# Fitting a nanobody to a DUF493 protein

Exposed strands pose a chemical problem: their greasy side chains lie beside charged ones and polar backbone groups, so a binder must cover the former without stranding the latter. Here the target is a DUF493 domain-containing protein from Campylobacterales, and the binder is a nanobody. Every structure and binding outcome below comes from computation, not measurement.

Target sequence: MIDLSKETLALNYPCTWIYKLVCHHEKDIKEIVVDVLKTREHSVKESKTSSKGKYKSYSLELLVHNEDDRKELYKLLSDHEHIKMII

Starting nanobody: QVQLQESGGGLVQAGGSLRLSCAASGTSLRMASGGWYRQAPGKEREFVATIFSTGGTAYADSVKGRFTISRDNAKNTVYLQMNSLKPEDTAVYYCAVLIWDDDDDGRQYYYWGQGTQVTVSS

Folding the sequences together gives this model.
Amino acid sequence: MIDLSKETLALNYPCTWIYKLVCHHEKDIKEIVVDVLKTREHSVKESKTSSKGKYKSYSLELLVHNEDDRKELYKLLSDHEHIKMII
Amino acid sequence: QVQLQESGGGLVQAGGSLRLSCAASGTSLRMASGGWYRQAPGKEREFVATIFSTGGTAYADSVKGRFTISRDNAKNTVYLQMNSLKPEDTAVYYCAVLIWDDDDDGRQYYYWGQGTQVTVSS
Repeated sequence: MIDLSKETLALNYPCTWIYKLVCHHEKDIKEIVVDVLKTREHSVKESKTSSKGKYKSYSLELLVHNEDDRKELYKLLSDHEHIKMII
Repeated sequence: QVQLQESGGGLVQAGGSLRLSCAASGTSLRMASGGWYRQAPGKEREFVATIFSTGGTAYADSVKGRFTISRDNAKNTVYLQMNSLKPEDTAVYYCAVLIWDDDDDGRQYYYWGQGTQVTVSS
């Protein structure tokens, strides 16, 4: 039985993945992302639907190696003091 | 229905070149990310290269300087130019595409091609 839910039922690692990040507009997203990712190659850009208010949203894309890697990155991003939430 | 069709594989002598193509149908690649992965017999599938939706690229260390990923949005196609091929590059090469909607519902979709064989003879 194949589940066609919102998330991919099973990712075929390695693969690229996108995190949707929300940060206070005063914070430099590039500094935040480098603080978490260090030298990992990535692409980050402000979302087209990002609001003009206190918070902006960004799409961060990078290669994830396995499910543990994807989950650990989620935790590191979620725990970062300048990342308000991950959508 | 999104479909990916790889082409351009084949047999080539060491030191030679091949260009792989991944033509997409059922979606536009304009706002998508594309990538190439490979799997040799008895080995795990490994990352080769990706081109992000922003145009930036990333490569596996084993192929840096020899392979170039690119795309042609008018042809809805992602390419992998493979130069200075080595026997170690022998594998089935898979195209993958990551599509997401920037409207914040958080959905992202991953599609894979069927693979194309690349064989590099010494």

Numbering runs sequentially along each chain, not by an antibody scheme. Every mutation is in the binder, and each variant is compared with its parent, the best design so far.

## The binder's loops across the target's strands

Q: Ser53 in CDR2 grazes target Lys45 and Glu61, while Tyr110 in CDR3 rests on target Cys15 and Thr16, hydrogen-bonding to the Thr16 backbone. What does Ser53Arg/Tyr110Trp do?

A: Predicted affinity falls steeply, and no reliable complex emerges. Both side chains grow, so crowding is plausible, but either could be responsible.

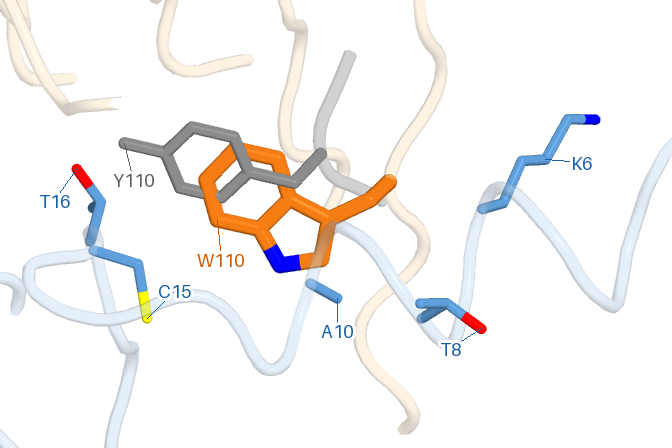
Tyr110Trp near target Cys15 and Thr16, with the old side chain gray, the new one orange and target residues blue. Here and below, any dashes link polar atoms that lie close in one sampled model; the description keeps to bonds found in a majority of the models.

Q: Phe52 in CDR2 covers target His42, Ser43, Glu61 and Leu62. Asp102 in CDR3 meets target Ser47 and hydrogen-bonds with Lys48 and Thr49. How does Phe52Ser/Asp102Asn fare?

A: It is predicted to weaken binding. Ser52 only brushes target Ser43 and Glu61, and Asn102 holds no stable contact. Losing either the broad ring or the charge could explain this.

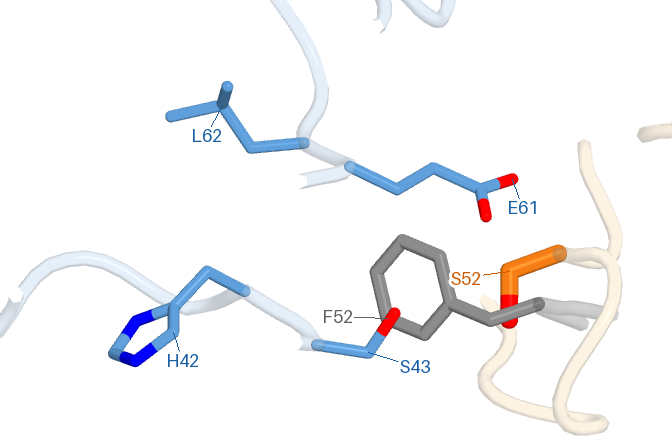
Phe52Ser beside target His42, Ser43, Glu61 and Leu62.

Q: What if Asp102Arg alone reverses the charge beside target Lys48?

A: Computed binding goes down. Arg102 finds no lasting partner, although binder Met31 now reaches that lysine. A positive charge probably suits this lysine-rich area poorly.

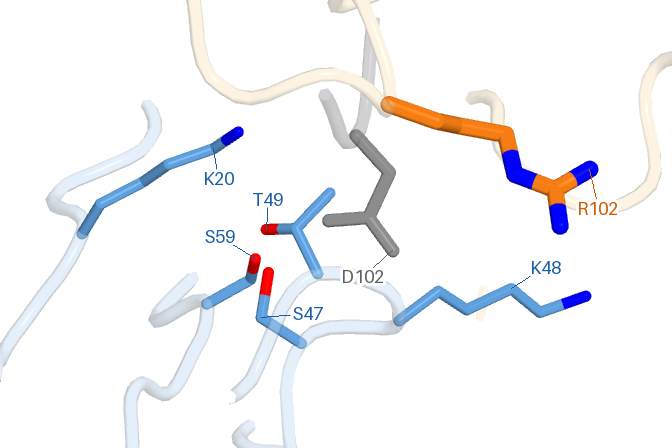
Asp102Arg near target Lys20, Ser47, Lys48 and Thr49.

Q: Leu98 in CDR3 lies against target Thr16, Trp17 and Ile18. What follows from Leu98Tyr?

A: Predicted affinity falls. Tyr98 touches target Cys15 and Thr16 but leaves Trp17 and Ile18, suggesting that a flat ring fits this spot less well than branched leucine.

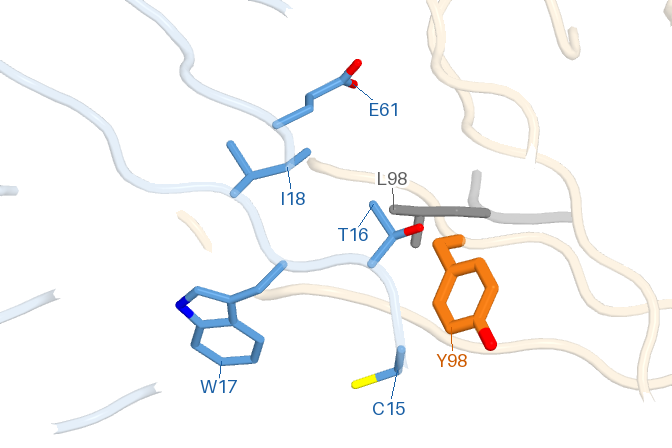
Leu98Tyr along target Cys15, Thr16, Trp17 and Ile18.

Q: Gln108 in CDR3 sits against target Trp17 and Ile18 and hydrogen-bonds to the Ile18 backbone. How does Gln108Met compare?

A: The mutation is predicted to be damaging. Methionine touches both residues but gives up the hydrogen bond, and binder Tyr110 slips off target Cys15. The exposed backbone apparently wants a polar partner.

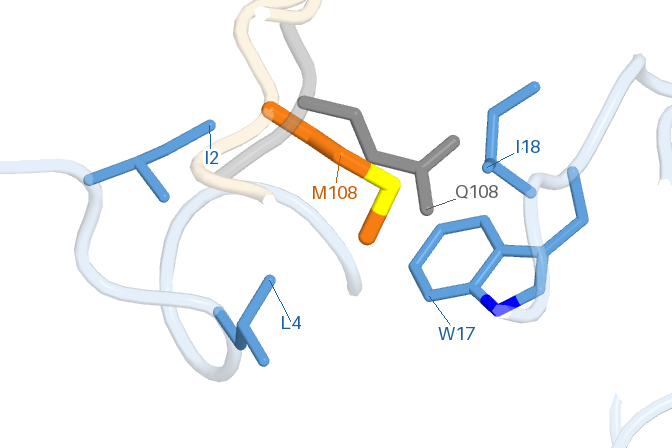
Gln108Met beside target Trp17 and Ile18.

## Around the target's glutamate and its neighbors

Q: Ser53 has only glancing contact with target Lys45 and Glu61. What happens with Ser53Asn alone?

A: Computed binding drops sharply, with no dependable pose. The amide may reach too far for the space beside these charges.

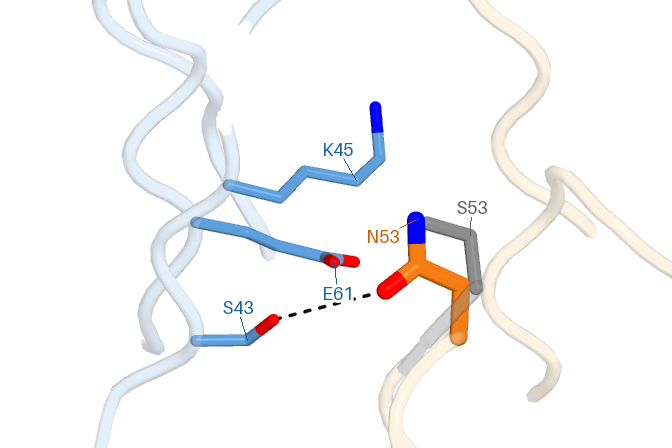
Ser53Asn near target Ser43, Lys45 and Glu61.

Q: Ser33 in CDR1 hydrogen-bonds to target Glu61. What is the effect of Ser33Arg?

A: It is predicted to weaken binding greatly, leaving no credible docking. Arginine could pair with glutamate in principle, but probably lacks room here.

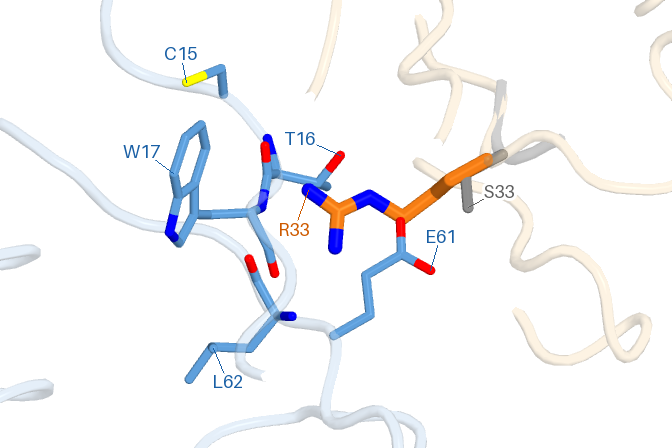
Ser33Arg laid onto the parent's pose, near target Thr16 and Glu61.

Q: Gly56 in CDR2 has no consistent contact with the target. Does Gly56Thr matter?

A: Predicted affinity rises, and this variant becomes the parent. Thr56 only skims target His42 and Ser43, but binder Ser53 gains a hydrogen bond to target Lys45, and binder Trp100 meets target Ser59. The benefit may be indirect, through a better-positioned CDR2.

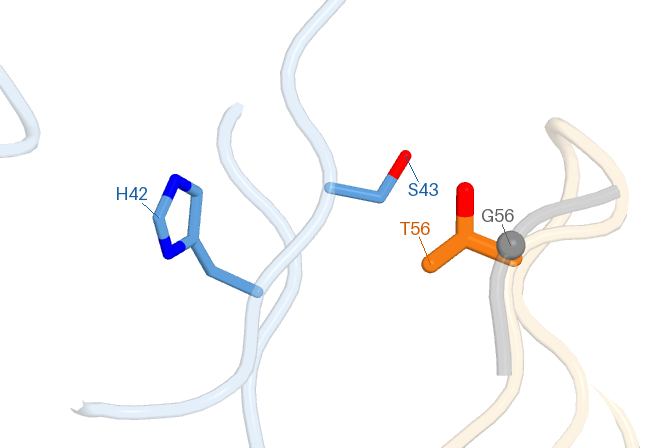
Gly56Thr beside target His42 and Ser43.

Q: Thr50 lightly touches target Thr16. Tyr110 now spans target Cys15 through Trp17, keeping its hydrogen bond. What about Thr50Ile/Tyr110Asp?

A: The pair is predicted to be very damaging, and the model cannot place the binder with confidence. Added bulk at 50 or a charge replacing the ring at 110 could be the cause.

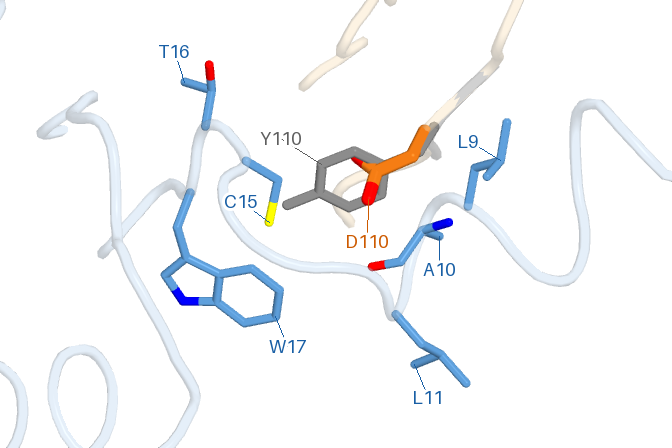
Tyr110Asp laid onto the parent's pose, near target Cys15, Thr16 and Trp17.

Q: In this parent, Ser53 hydrogen-bonds to both target Lys45 and Glu61. How does Ser53Asp fare?

A: Computed binding goes far down, without a trustworthy pose. Repulsion from the glutamate is plausible, but neutral asparagine also does badly, so shape probably matters too.

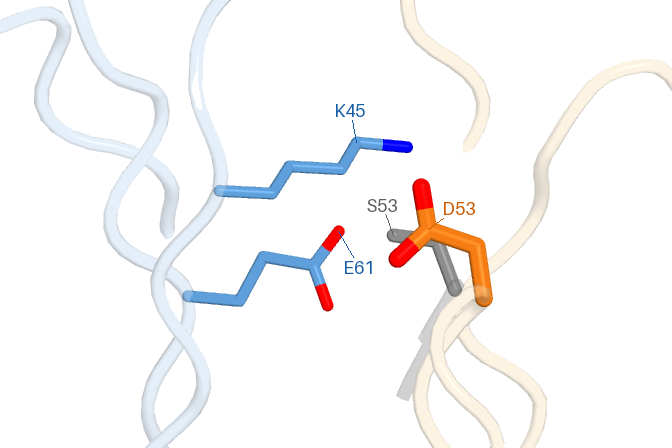
Ser53Asp laid onto the parent's pose, near target Lys45 and Glu61.

Q: Ser33 now just brushes target Thr16 and Glu61, while Asp102 still engages target Ser47, Lys48 and Thr49. What comes of Ser33Asn/Asp102Tyr?

A: It is predicted to be tolerated, with little change, and the parent stays. Asn33 hydrogen-bonds to target Thr16 and Glu61, while Tyr102 leans on Lys48 without aspartate's hydrogen bonds. Gains and losses may cancel.

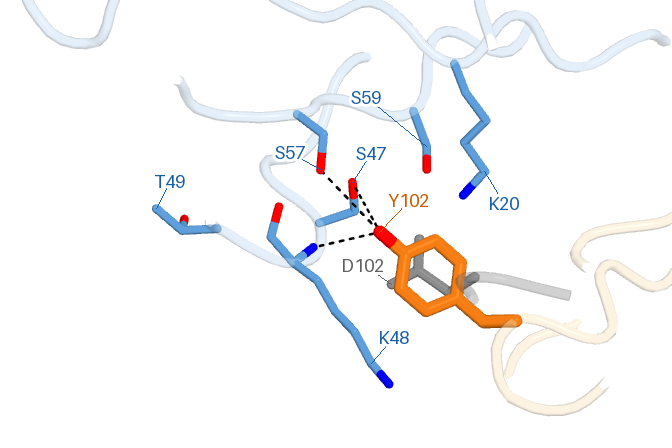
Asp102Tyr near target Lys20, Ser47, Lys48 and Thr49.

Q: Ser33 grazes target Thr16 and Glu61, and Ser53 bonds to target Lys45 and Glu61. What does Ser33Val/Ser53Thr bring?

A: It is predicted to strengthen binding, and both mutations pass into the new parent. Val33 presses against target Thr16 and Glu61, while Thr53 keeps serine's hydrogen bonds and adds packing on Glu61. The pose shifts: binder Tyr37 bonds to the target's Thr16 backbone and binder Asp102 forms a salt bridge with target Lys20, though a few other contacts lapse. Small branched side chains probably fill gaps, but the credit cannot be divided.

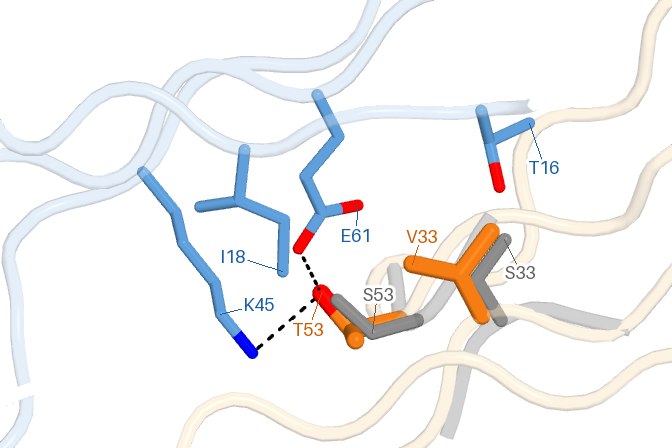
Ser33Val/Ser53Thr among target Thr16, Ile18, Lys45 and Glu61.

Q: With Val33 seated on target Thr16 and Glu61, what does Val33His do?

A: Predicted affinity plunges. His33 scarcely reaches target Thr16, and binder Asp102 loses its salt bridge, although binder Tyr109 finds target Leu4. The ring seems too bulky for this space.

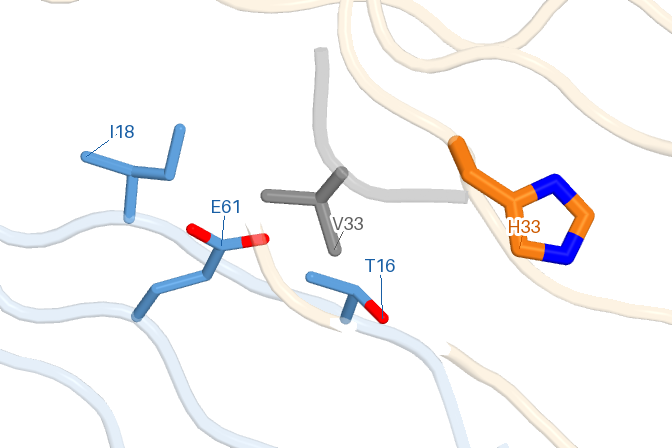
Val33His near target Thr16, Ile18 and Glu61.

Q: Leu98 still covers target Thr16 through Ile18, and Asp102 pairs with target Lys20 and touches Thr49. How does Leu98Phe/Asp102Pro turn out?

A: Computed binding goes down sharply, and no convincing arrangement appears. The ring may fit poorly, as tyrosine seems to, or proline may distort CDR3 while removing the salt bridge.

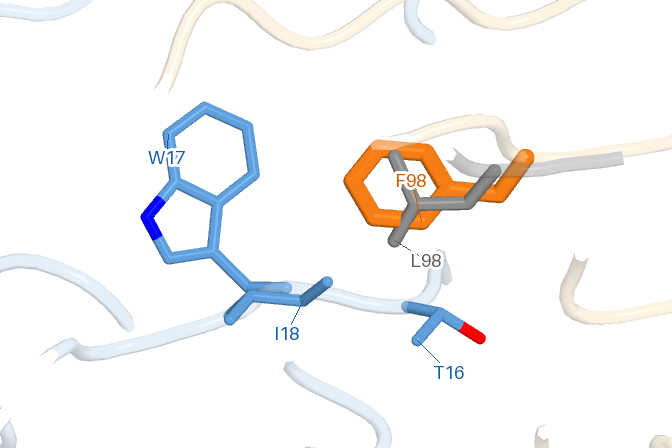
Leu98Phe beside target Thr16, Trp17 and Ile18.

Q: Val33Thr exchanges a methyl for a hydroxyl against target Thr16 and Glu61. Which way does binding move?

A: Predicted affinity falls, even though Thr33 stays on target Thr16 and hydrogen-bonds to Glu61. Since the two residues have similar shapes, nonpolar packing appears to be worth more here than a bond that costs the hydroxyl its water.

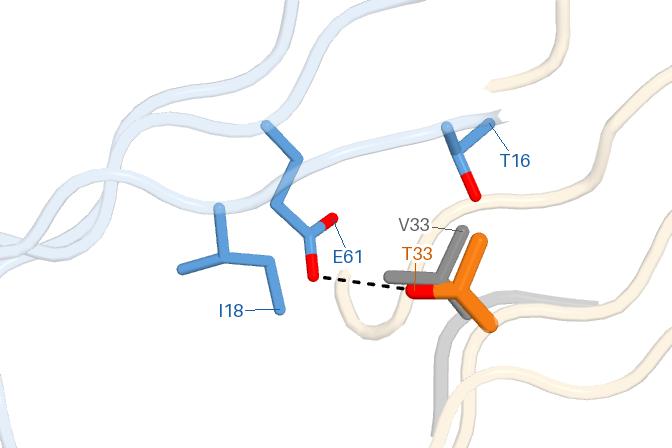
Val33Thr near target Thr16, Ile18 and Glu61.

## The return strand of CDR3

Q: Asp103 has no steady partner on the target. Tyr110 lies on target Cys15 and Thr16, hydrogen-bonding to the latter's backbone and side chain. What does Asp103Ser/Tyr110Gln do?

A: The pair is predicted to be advantageous and is kept. Ser103 remains unengaged, while Gln110 makes a backbone-to-backbone hydrogen bond with target Ile2, and binder Tyr111 settles on target Met1. Binder Thr50 leaves target Thr16, and Asp102 loses its salt bridge. Engaging the target's N-terminus may outweigh these losses, though neither mutation is tested alone.

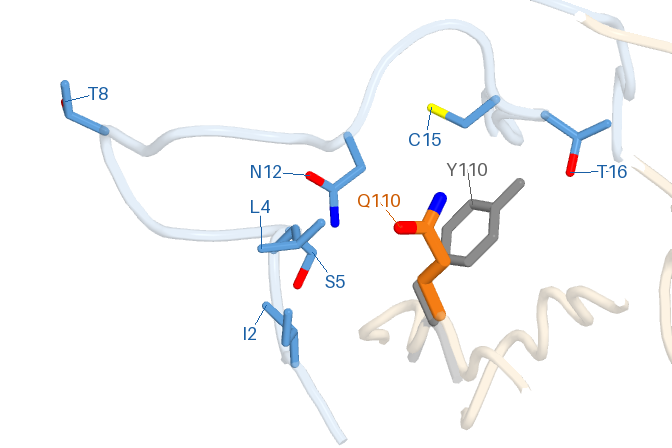
Tyr110Gln near target Ile2, Leu4, Cys15 and Thr16.

## What this target wants

The best design carries Ser33Val/Ser53Thr/Gly56Thr/Asp103Ser/Tyr110Gln. It has a confidently modelled interface and much higher predicted affinity than the starting nanobody.

Its sequence: QVQLQESGGGLVQAGGSLRLSCAASGTSLRMAVGGWYRQAPGKEREFVATIFTTGTTAYADSVKGRFTISRDNAKNTVYLQMNSLKPEDTAVYYCAVLIWDDSDDGRQYQYWGQGTQVTVSS

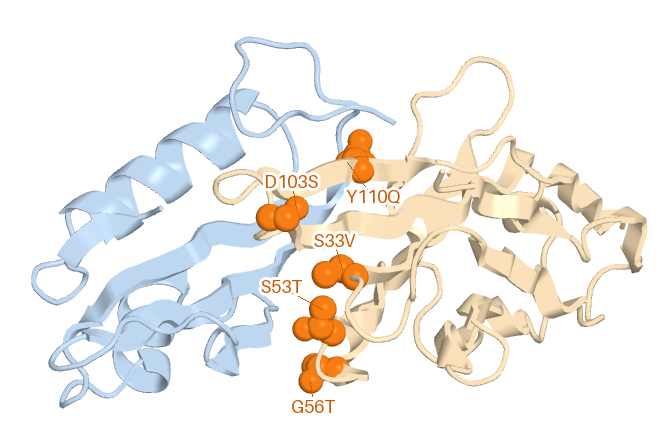
The whole final complex, with the target pale blue, the binder pale orange and side chains that differ from the start as orange spheres.

Around target Glu61, the predictions favor compact binder side chains: nonpolar valine at 33, and a small hydroxyl-bearing residue at 53 that also bonds to target Lys45. Nearby, they favor threonine over glycine at 56. Binder Phe52 supplies broad cover, though its contribution is not isolated.

Along target Thr16 through Ile18, they favor leucine at binder position 98 for packing and glutamine at 108 to satisfy the backbone. Binder Tyr37, Arg45, Phe47 and Trp100 also line the interface but go untested. In the best model, binder residues 109 to 111 hold the target's N-terminus, and binder Arg107 pairs with target Asp3.

The predictions disfavor arginine or histidine at binder position 33, asparagine or aspartate at 53, tyrosine at 98, methionine at 108 and arginine at 102. Near this target's charges, fit appears to matter more than simply offering an opposite charge or another hydrogen bond.